Side-chain swaps in a nanobody against a CheW-like domain protein

The starting design was a nanobody modelled against a CheW-like domain-containing protein from Clostridia, with its CDR3 lying along a target strand and the loop that follows. All structures and outcomes here were computed, and none was tested by experiment.

Target: MQKLVNLTPHPVILVGNDGRVVDIIPKSENPLRLPEITAPLGEINGVPIIRKTLDPAASFALLPPFEQETYYIVSLPVALVIRRPDFLVPDDLVRDEKDRVIGCRRFAVVV

Starting nanobody: QVQLVESGGGLVQPGGSLRLSCAASGFTVNDYVLGWFRQDPGKEREFVAALSGGDDRTAYADSVKGRFTISRDNAKNTLYLQMNNPKPEDTAVYYCARLRSAYSVRNPDAYDYWGQGTQVTVSS

The two are predicted to dock like this:
């Protein structure tokens, strides 16, 4: 069985085509978030503006190792930056009648 | 210390019912995902059902859907498995367990605390 590790702050509920729950992968207590470097950039109408950039050394230090038969569920912003084939994003979201997300039907890879 | 103690196993007739209990201590059941597994001698533990604390999401093995119901009583800090319409193939030792965060409920290797088990025998 391939191992799924949820590195997001949200539970991942996998839902089949019949609407039944196939799997539950609880949220991470230590989700993967890429550290940023900030610097002042000025103001607009008295409101401060800052520059944000990724901290590459700190970010690489936080990445999980590549492991055989292991996939990591990450947020879309993380997947867009890191572009690893073992990073999965919940996709095809399922919503209830109040438009709340109740699960997903598949994963996407961002390459 | 974290402890899980199963009870309520025994002999049951096909088509009858049985309710298993899992008394938890050292943690609050509503804060975790708990699961039921079952095992025949010489085989790997098989996923039966899981209940996510807080949001009460559940998942069931296909073999027990519509017959078994997982639930909990927060006041008693106890997890339950209601076994309706049991079949001879449901005969096994039943274990409750607590999941580590971030792992699939179906993966027995992701559970870090286990009860001692309770035997269920469905007469043929």

Numbering runs sequentially along each chain and follows no antibody scheme. In CDR3, A102 made backbone hydrogen bonds with target N6 and P26, and V105 did so with target I24. Around them, binder V33 and L99 rested on target P26, CDR2 reached target I13 and I24, and framework K65 lay against the like-charged target R20. Each variant was made from the best design so far, its parent.

1. R57Y/A102S changed an arginine that touched target I13 and bonded to the backbone of target I102, and an alanine nestled against target N6 and S28. With these swaps, the predicted association deteriorated sharply. Y57 met target P11, I13 and I24 but lacked the arginine's hydrogen bond, while S102 lost the backbone bond to target P26. Either loss could have contributed.

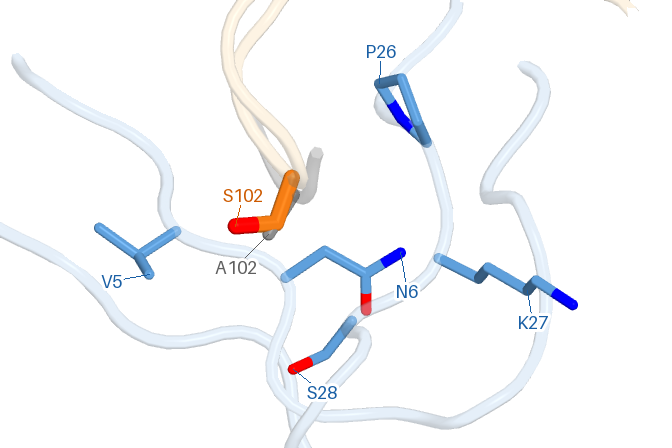
A102S beside target N6, P26 and S28, with the old side chain gray, the new one orange and target residues blue. Throughout, dashed lines are the polar contacts of just the one model drawn; the discussion ignores those that don't recur across predictions.

2. A102G/N107D removed the methyl group that lay against target N6 and S28 and put a charge where asparagine had touched target M1. Against the parent, predicted binding was stronger, and both swaps were kept. G102 held the backbone bonds to target N6 and P26 and added one to K27, perhaps because glycine let the chains approach more closely. D107 only grazed target M1 and K3, and binder R100 came near the like-charged K3. The credit could not be divided between the swaps.

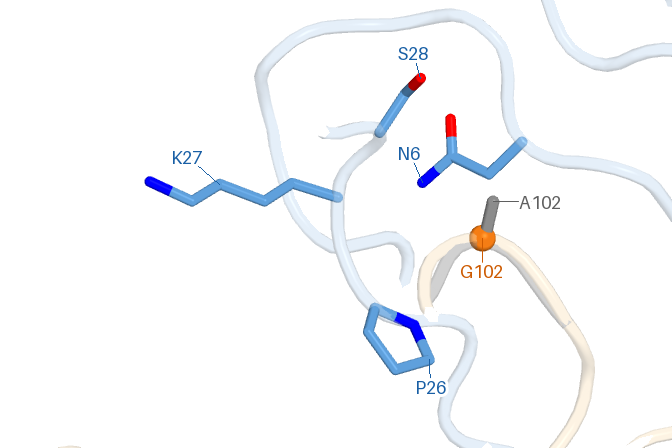
A102G with target N6, P26, K27 and S28.

3. S101Q/R106Y replaced a serine that bonded to the target K27 backbone and touched E29, and an arginine that bonded to the target V22 backbone and lay against D23. The result was a looser predicted binder than the parent. Y106 preserved the arginine's contacts, but Q101 kept only the one with E29, and binder A59 left target I24. These losses may explain the decline.

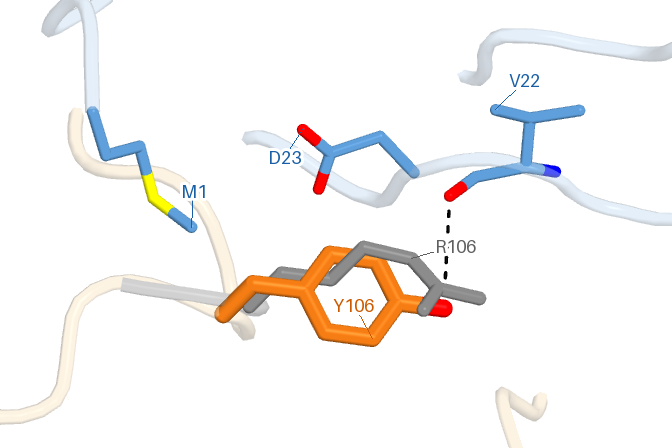
R106Y with target M1, V22 and D23.

4. Y103S removed the ring that lay across target K3 and V5. Computationally, this variant bound far less favorably than the parent. S103 merely brushed target L4 and I24 through P26, and although binder D107 settled against target M1, G102 lost its bond to target P26. The large side chain probably both covered the nonpolar parts of K3 and V5 and steadied the neighboring backbone.

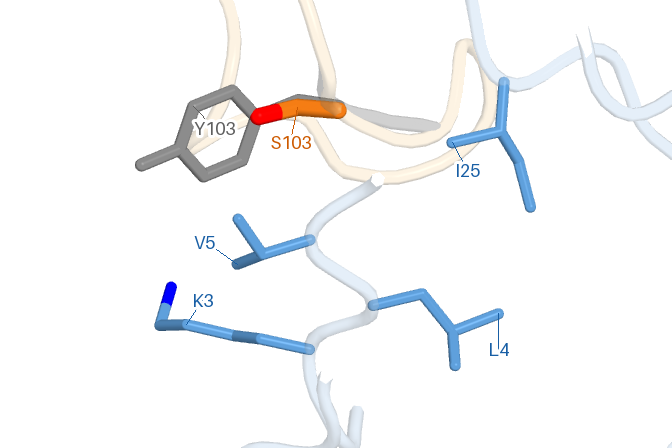
Y103S with target K3, L4, V5 and I25.

5. G102S/D107L altered the glycine bonded to target N6, P26 and K27 and the aspartate that skimmed target M1 and K3. The modelled association became much worse. L107 leaned on M1, while S102 pressed against N6 and retained only that backbone bond. Serine may have been awkward where the backbones met, though the leucine could have shared the blame.

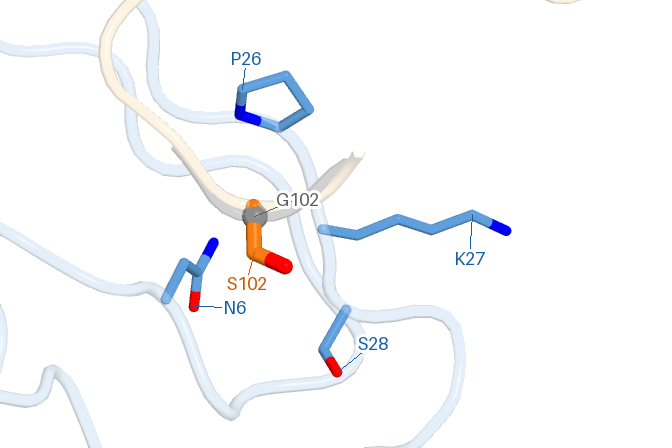
G102S with target N6, P26, K27 and S28.

6. L99G/Y103N exchanged the leucine on target P26 and the tyrosine on target K3 and V5. Relative to the parent, the prediction was for far weaker binding. No reliable pose emerged, so there were no new contacts to read. Stripping nonpolar surface from two contact points at once was a plausible cause.

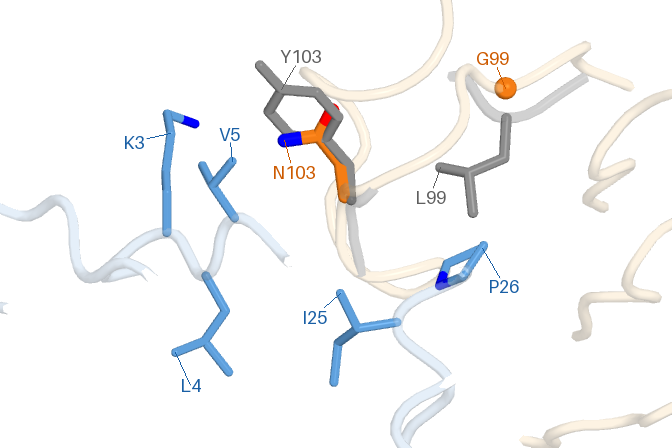
L99G and Y103N with target K3, V5, I25 and P26.

7. L34M/G53A/G102S changed two residues with no steady target contact, along with the glycine paired with target N6, P26 and K27. This made a much looser binder than the parent in the prediction. M34 and A53 stayed off the target, while S102 kept the backbone bonds and touched target N6 and S28. The contacts did not explain the drop, although serine at 102 had again accompanied one.

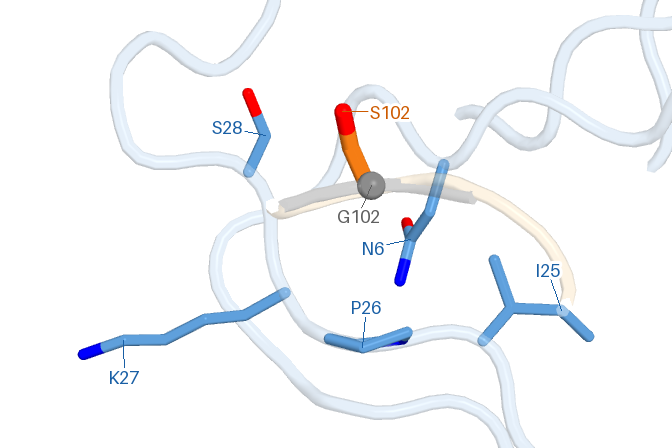
G102S with target N6 and I25 through S28.

8. S101P replaced the serine that bonded to the target K27 backbone and touched E29. In the computation, it bound more favorably than the parent and was carried forward. P101 gave up the hydrogen bond but stayed against E29, and binder R100 no longer sat near target K3. Proline restricts the backbone and may have held CDR3 in a suitable shape. Evidently the hydrogen bond, also lost with glutamine, was dispensable here.

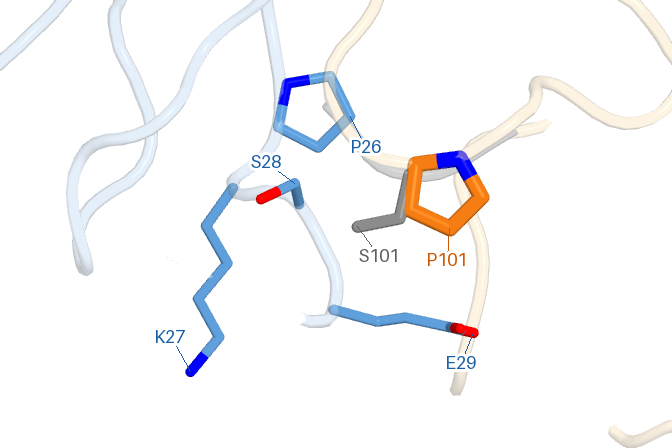
S101P with target P26, K27, S28 and E29.

9. G102F/Y103L put a ring on the glycine bonded to target N6, P26 and K27, and shortened the tyrosine, which in this parent rested on target V5. With the pair, predicted association fell steeply. The nanobody could not be placed with confidence. Phenylalanine may have had no room between the backbones, but its effect was not isolated.

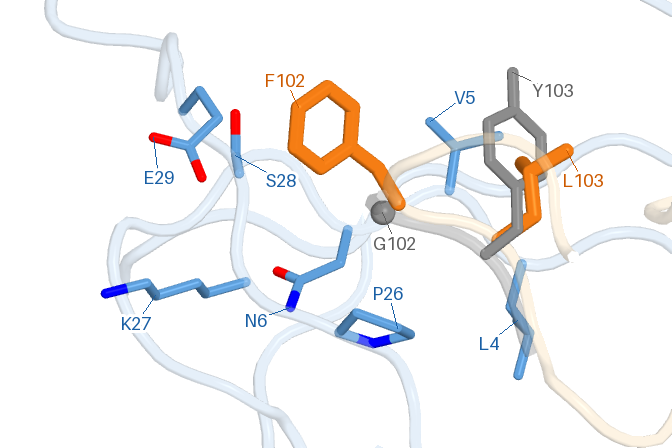
G102F and Y103L with target V5, N6 and P26 through E29.

10. R57I/V105I/P108R changed the arginine at target I13 and I102, the valine that sat on target I24 and bonded through its backbone to D23 and I24, and a proline without steady contact. Predicted binding was stronger than the parent's, and all three swaps were kept. I57 lay against target I13, V21 and I24, I105 kept its bonds and added contact with D23, and R108 stayed clear. Target I24 now met binder S52 instead of A59, and binder R106 came off D23. A better match to this hydrophobic patch was a likely reason, though no swap was tested alone.

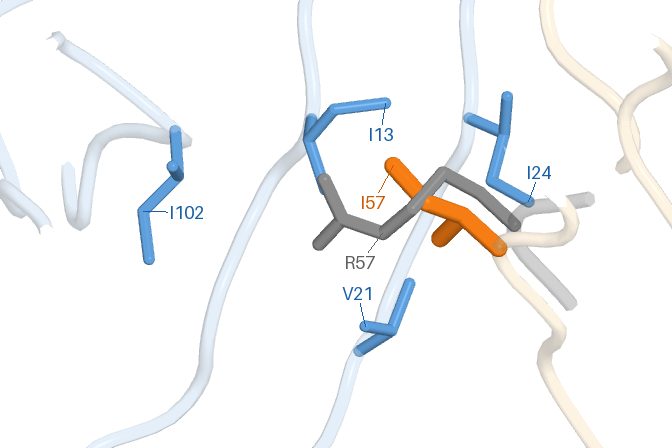
R57I with target I13, V21, I24 and I102.

11. A59N/G102Q introduced amides at the alanine now touching target V21 and the glycine paired with target N6, P26 and K27. The resulting binder was predicted to be far looser than the parent. Yet N59 bonded to the V21 backbone, and Q102 kept the pairing while adding bonds to target N6 and S28. The contacts gave no clear explanation; possibly the new bonds did not repay the cost of taking polar groups out of water.

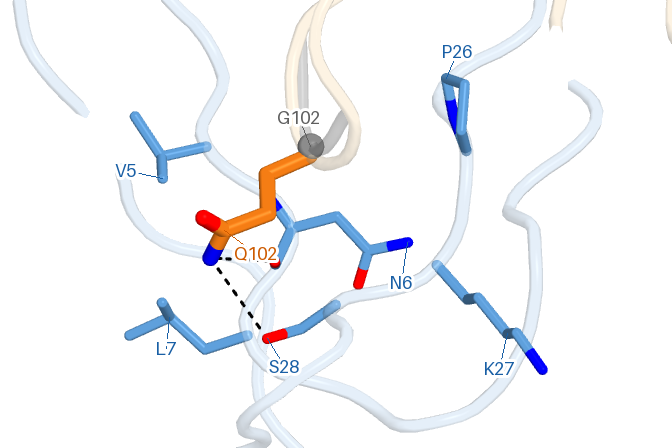
G102Q with target V5, N6, L7 and P26 through S28.

12. T58Y/R106W/D107I replaced a threonine skimming target V21 and I24, the arginine bonded to target V22, and the aspartate now resting on target M1. Computed binding compared very unfavorably with the parent's. Y58 remained marginal, W106 kept the V22 bond and touched target D23, and I107 had no steady contact. Losing the M1 contact or the two charged side chains may have mattered.

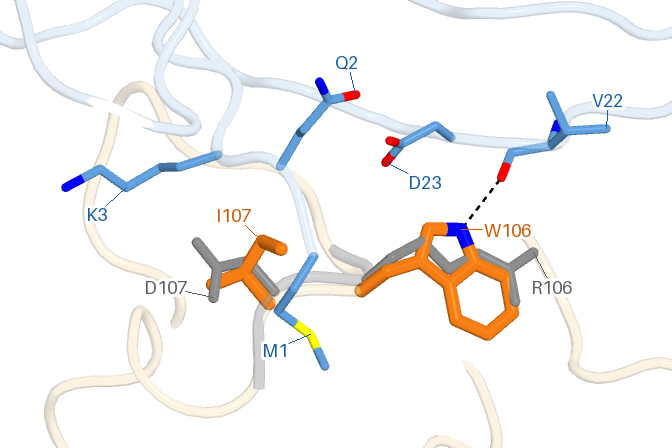
R106W and D107I with target M1, K3, V22 and D23.

13. S104K changed only the serine that hydrogen-bonded to target D23. With lysine there, the modelled association deteriorated greatly, and no dependable pose was found. Lysine might seem a natural partner for aspartate, but the site probably suited a short hydroxyl side chain and could not accommodate a long one.

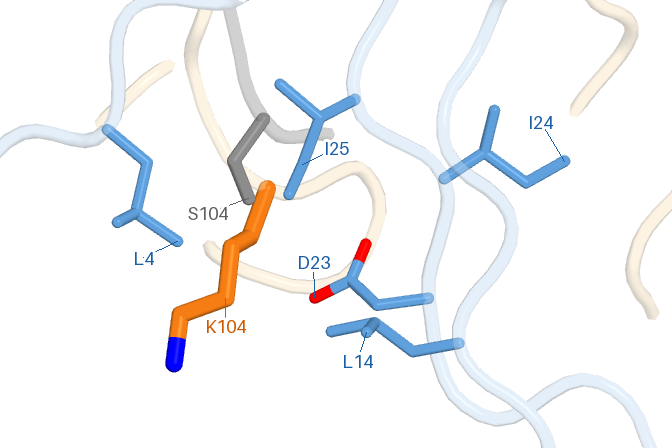
S104K with target L4, L14, D23, I24 and I25.

14. G102A/Y103L restored a methyl group at the glycine bonded to target N6, P26 and K27, and replaced the tyrosine on target K3 and V5. Predicted binding was about equivalent to that of the parent, which was retained. A102 kept the backbone bonds and touched target N6 and S28, while L103 still covered V5. Thus the K27 bond did not require glycine, and leucine apparently supplied nonpolar contact that serine at 103 could not.

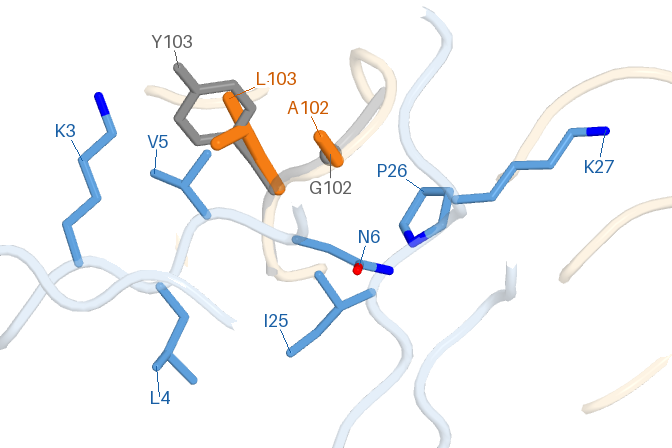
G102A and Y103L with target K3, V5, N6, P26 and K27.

15. V33M/G102D altered the CDR1 valine on target P26 and the glycine paired with target N6, P26 and K27. The prediction was a much looser binder than the parent, with no trustworthy pose. A carboxylate close to backbone carbonyls would probably be costly, although the longer methionine might also have interfered.

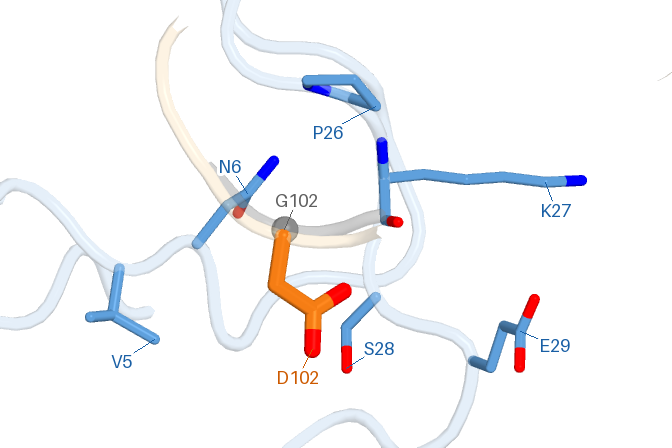
G102D with target V5, N6 and P26 through E29.

16. S52Y/Y103L/S104K changed the serine against target I24, the tyrosine over target K3 and V5, and the serine bonded to target D23. Computationally, it bound far worse than the parent, and its placement was uncertain. S104K was the leading suspect, having done similar damage alone, so little could be learned about Y52.

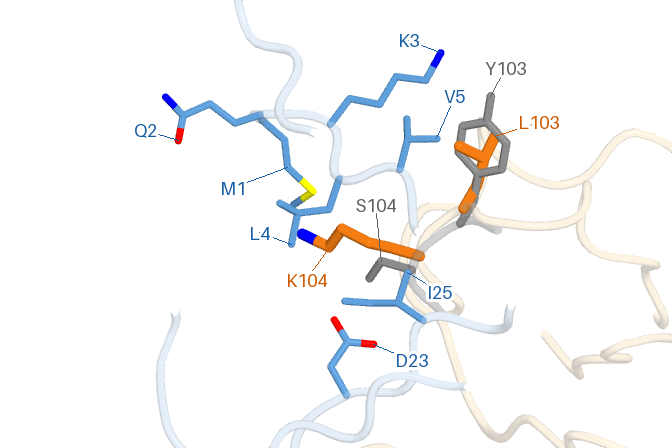
Y103L and S104K with target M1 through V5, D23 and I25.

17. I57V/G102L/I105M changed the isoleucine on target I13, V21 and I24, the backbone-paired glycine, and the isoleucine on target D23 and I24. The predicted association worsened greatly. V57 and M105 kept their predecessors' contacts, but L102 touched target S28 and lost the K27 bond, and binder P101 left target E29. This suggested crowding at 102 without proving it.

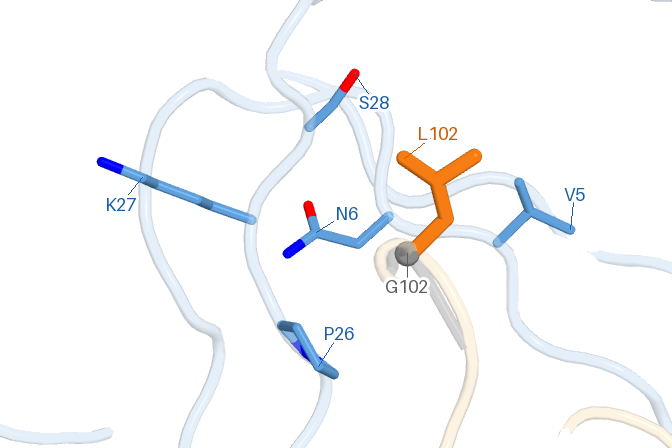
G102L with target V5, N6, P26, K27 and S28.

18. Y103W/I105V/R106W replaced the tyrosine on target K3 and V5, the isoleucine on target D23 and I24, and the arginine bonded to target V22. Against the parent, computed binding was far weaker. W103 touched only V5, and V105 no longer packed against D23. W106 kept the V22 bond and met target M1 and D23, while binder D107 and D109 formed salt bridges with K3. The bulky rings may have fitted poorly despite these gains, but the contacts left the cause open.

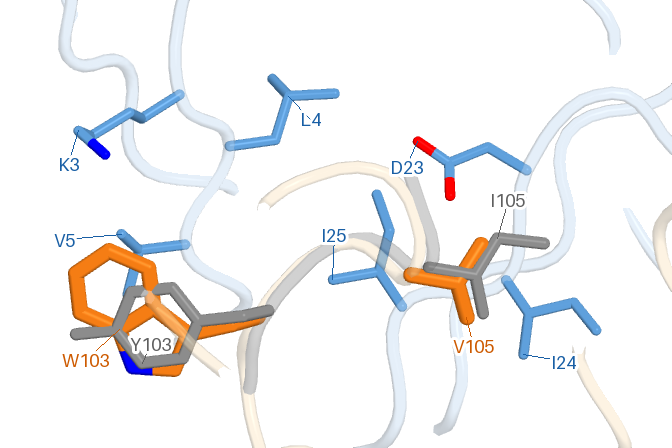
Y103W and I105V with target K3, V5, D23 and I24.

19. I105S/D107I swapped the isoleucine lying along target D23 and I24 and the aspartate against target M1. The variant was expected to bind much more loosely than the parent, and it yielded no convincing pose. Serine could in principle make the same backbone bonds, so lost nonpolar cover over I24 was a reasonable guess, though I107 may have contributed.

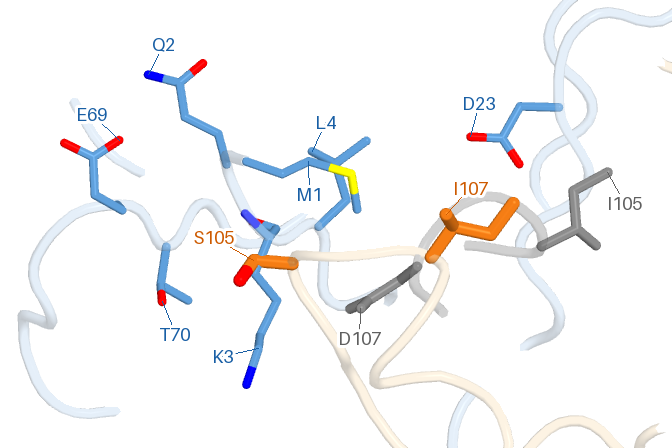
I105S and D107I, laid onto the parent's pose, with target M1, K3, L4 and D23.

The best design was variant 10, which carried R57I/S101P/A102G/V105I/N107D/P108R and was predicted to bind far better than the start.

Its sequence: QVQLVESGGGLVQPGGSLRLSCAASGFTVNDYVLGWFRQDPGKEREFVAALSGGDDITAYADSVKGRFTISRDNAKNTLYLQMNNPKPEDTAVYYCARLRPGYSIRDRDAYDYWGQGTQVTVSS

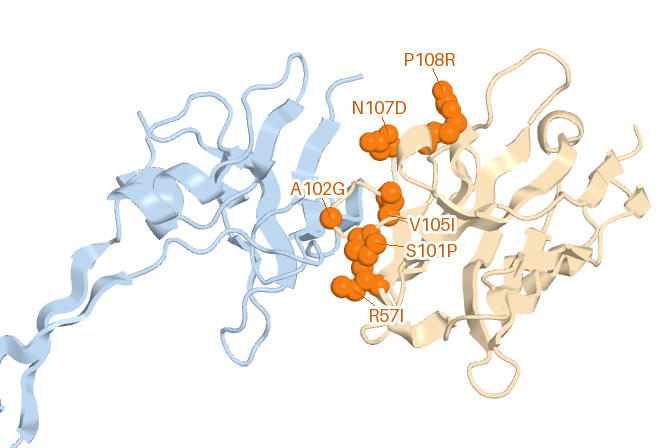
The final complex, with the target pale blue, the binder pale orange and side chains that differ from the start as orange spheres.

For this target, the predictions favored a CDR3 whose backbone paired closely with the target's, through binder 102 at target N6, P26 and K27 and binder 105 at target I24. Along that stretch they favored proline at 101, glycine or alanine at 102, a sizeable side chain at 103 to cover target V5, serine at 104 for target D23, and a branched hydrophobe at 105. Tyrosine served at 103, and leucine did comparably alongside A102. Around this core, the best design set binder I57 on the hydrophobic patch of target I13, V21 and I24, held target P26 with binder V33 and L99, and placed binder R106 and D107 at target V22 and M1.

The clearest things to avoid were serine at binder 103 and lysine at 104, each tested alone. Anything larger than alanine at 102, aromatics at 106 and hydrophobes at 107 also consistently accompanied weaker predicted binding, though always with other swaps. Extra hydrogen bonds or salt bridges were no guarantee of a gain, and the predictions seemed to favor a close backbone fit supported by well-sized nonpolar side chains.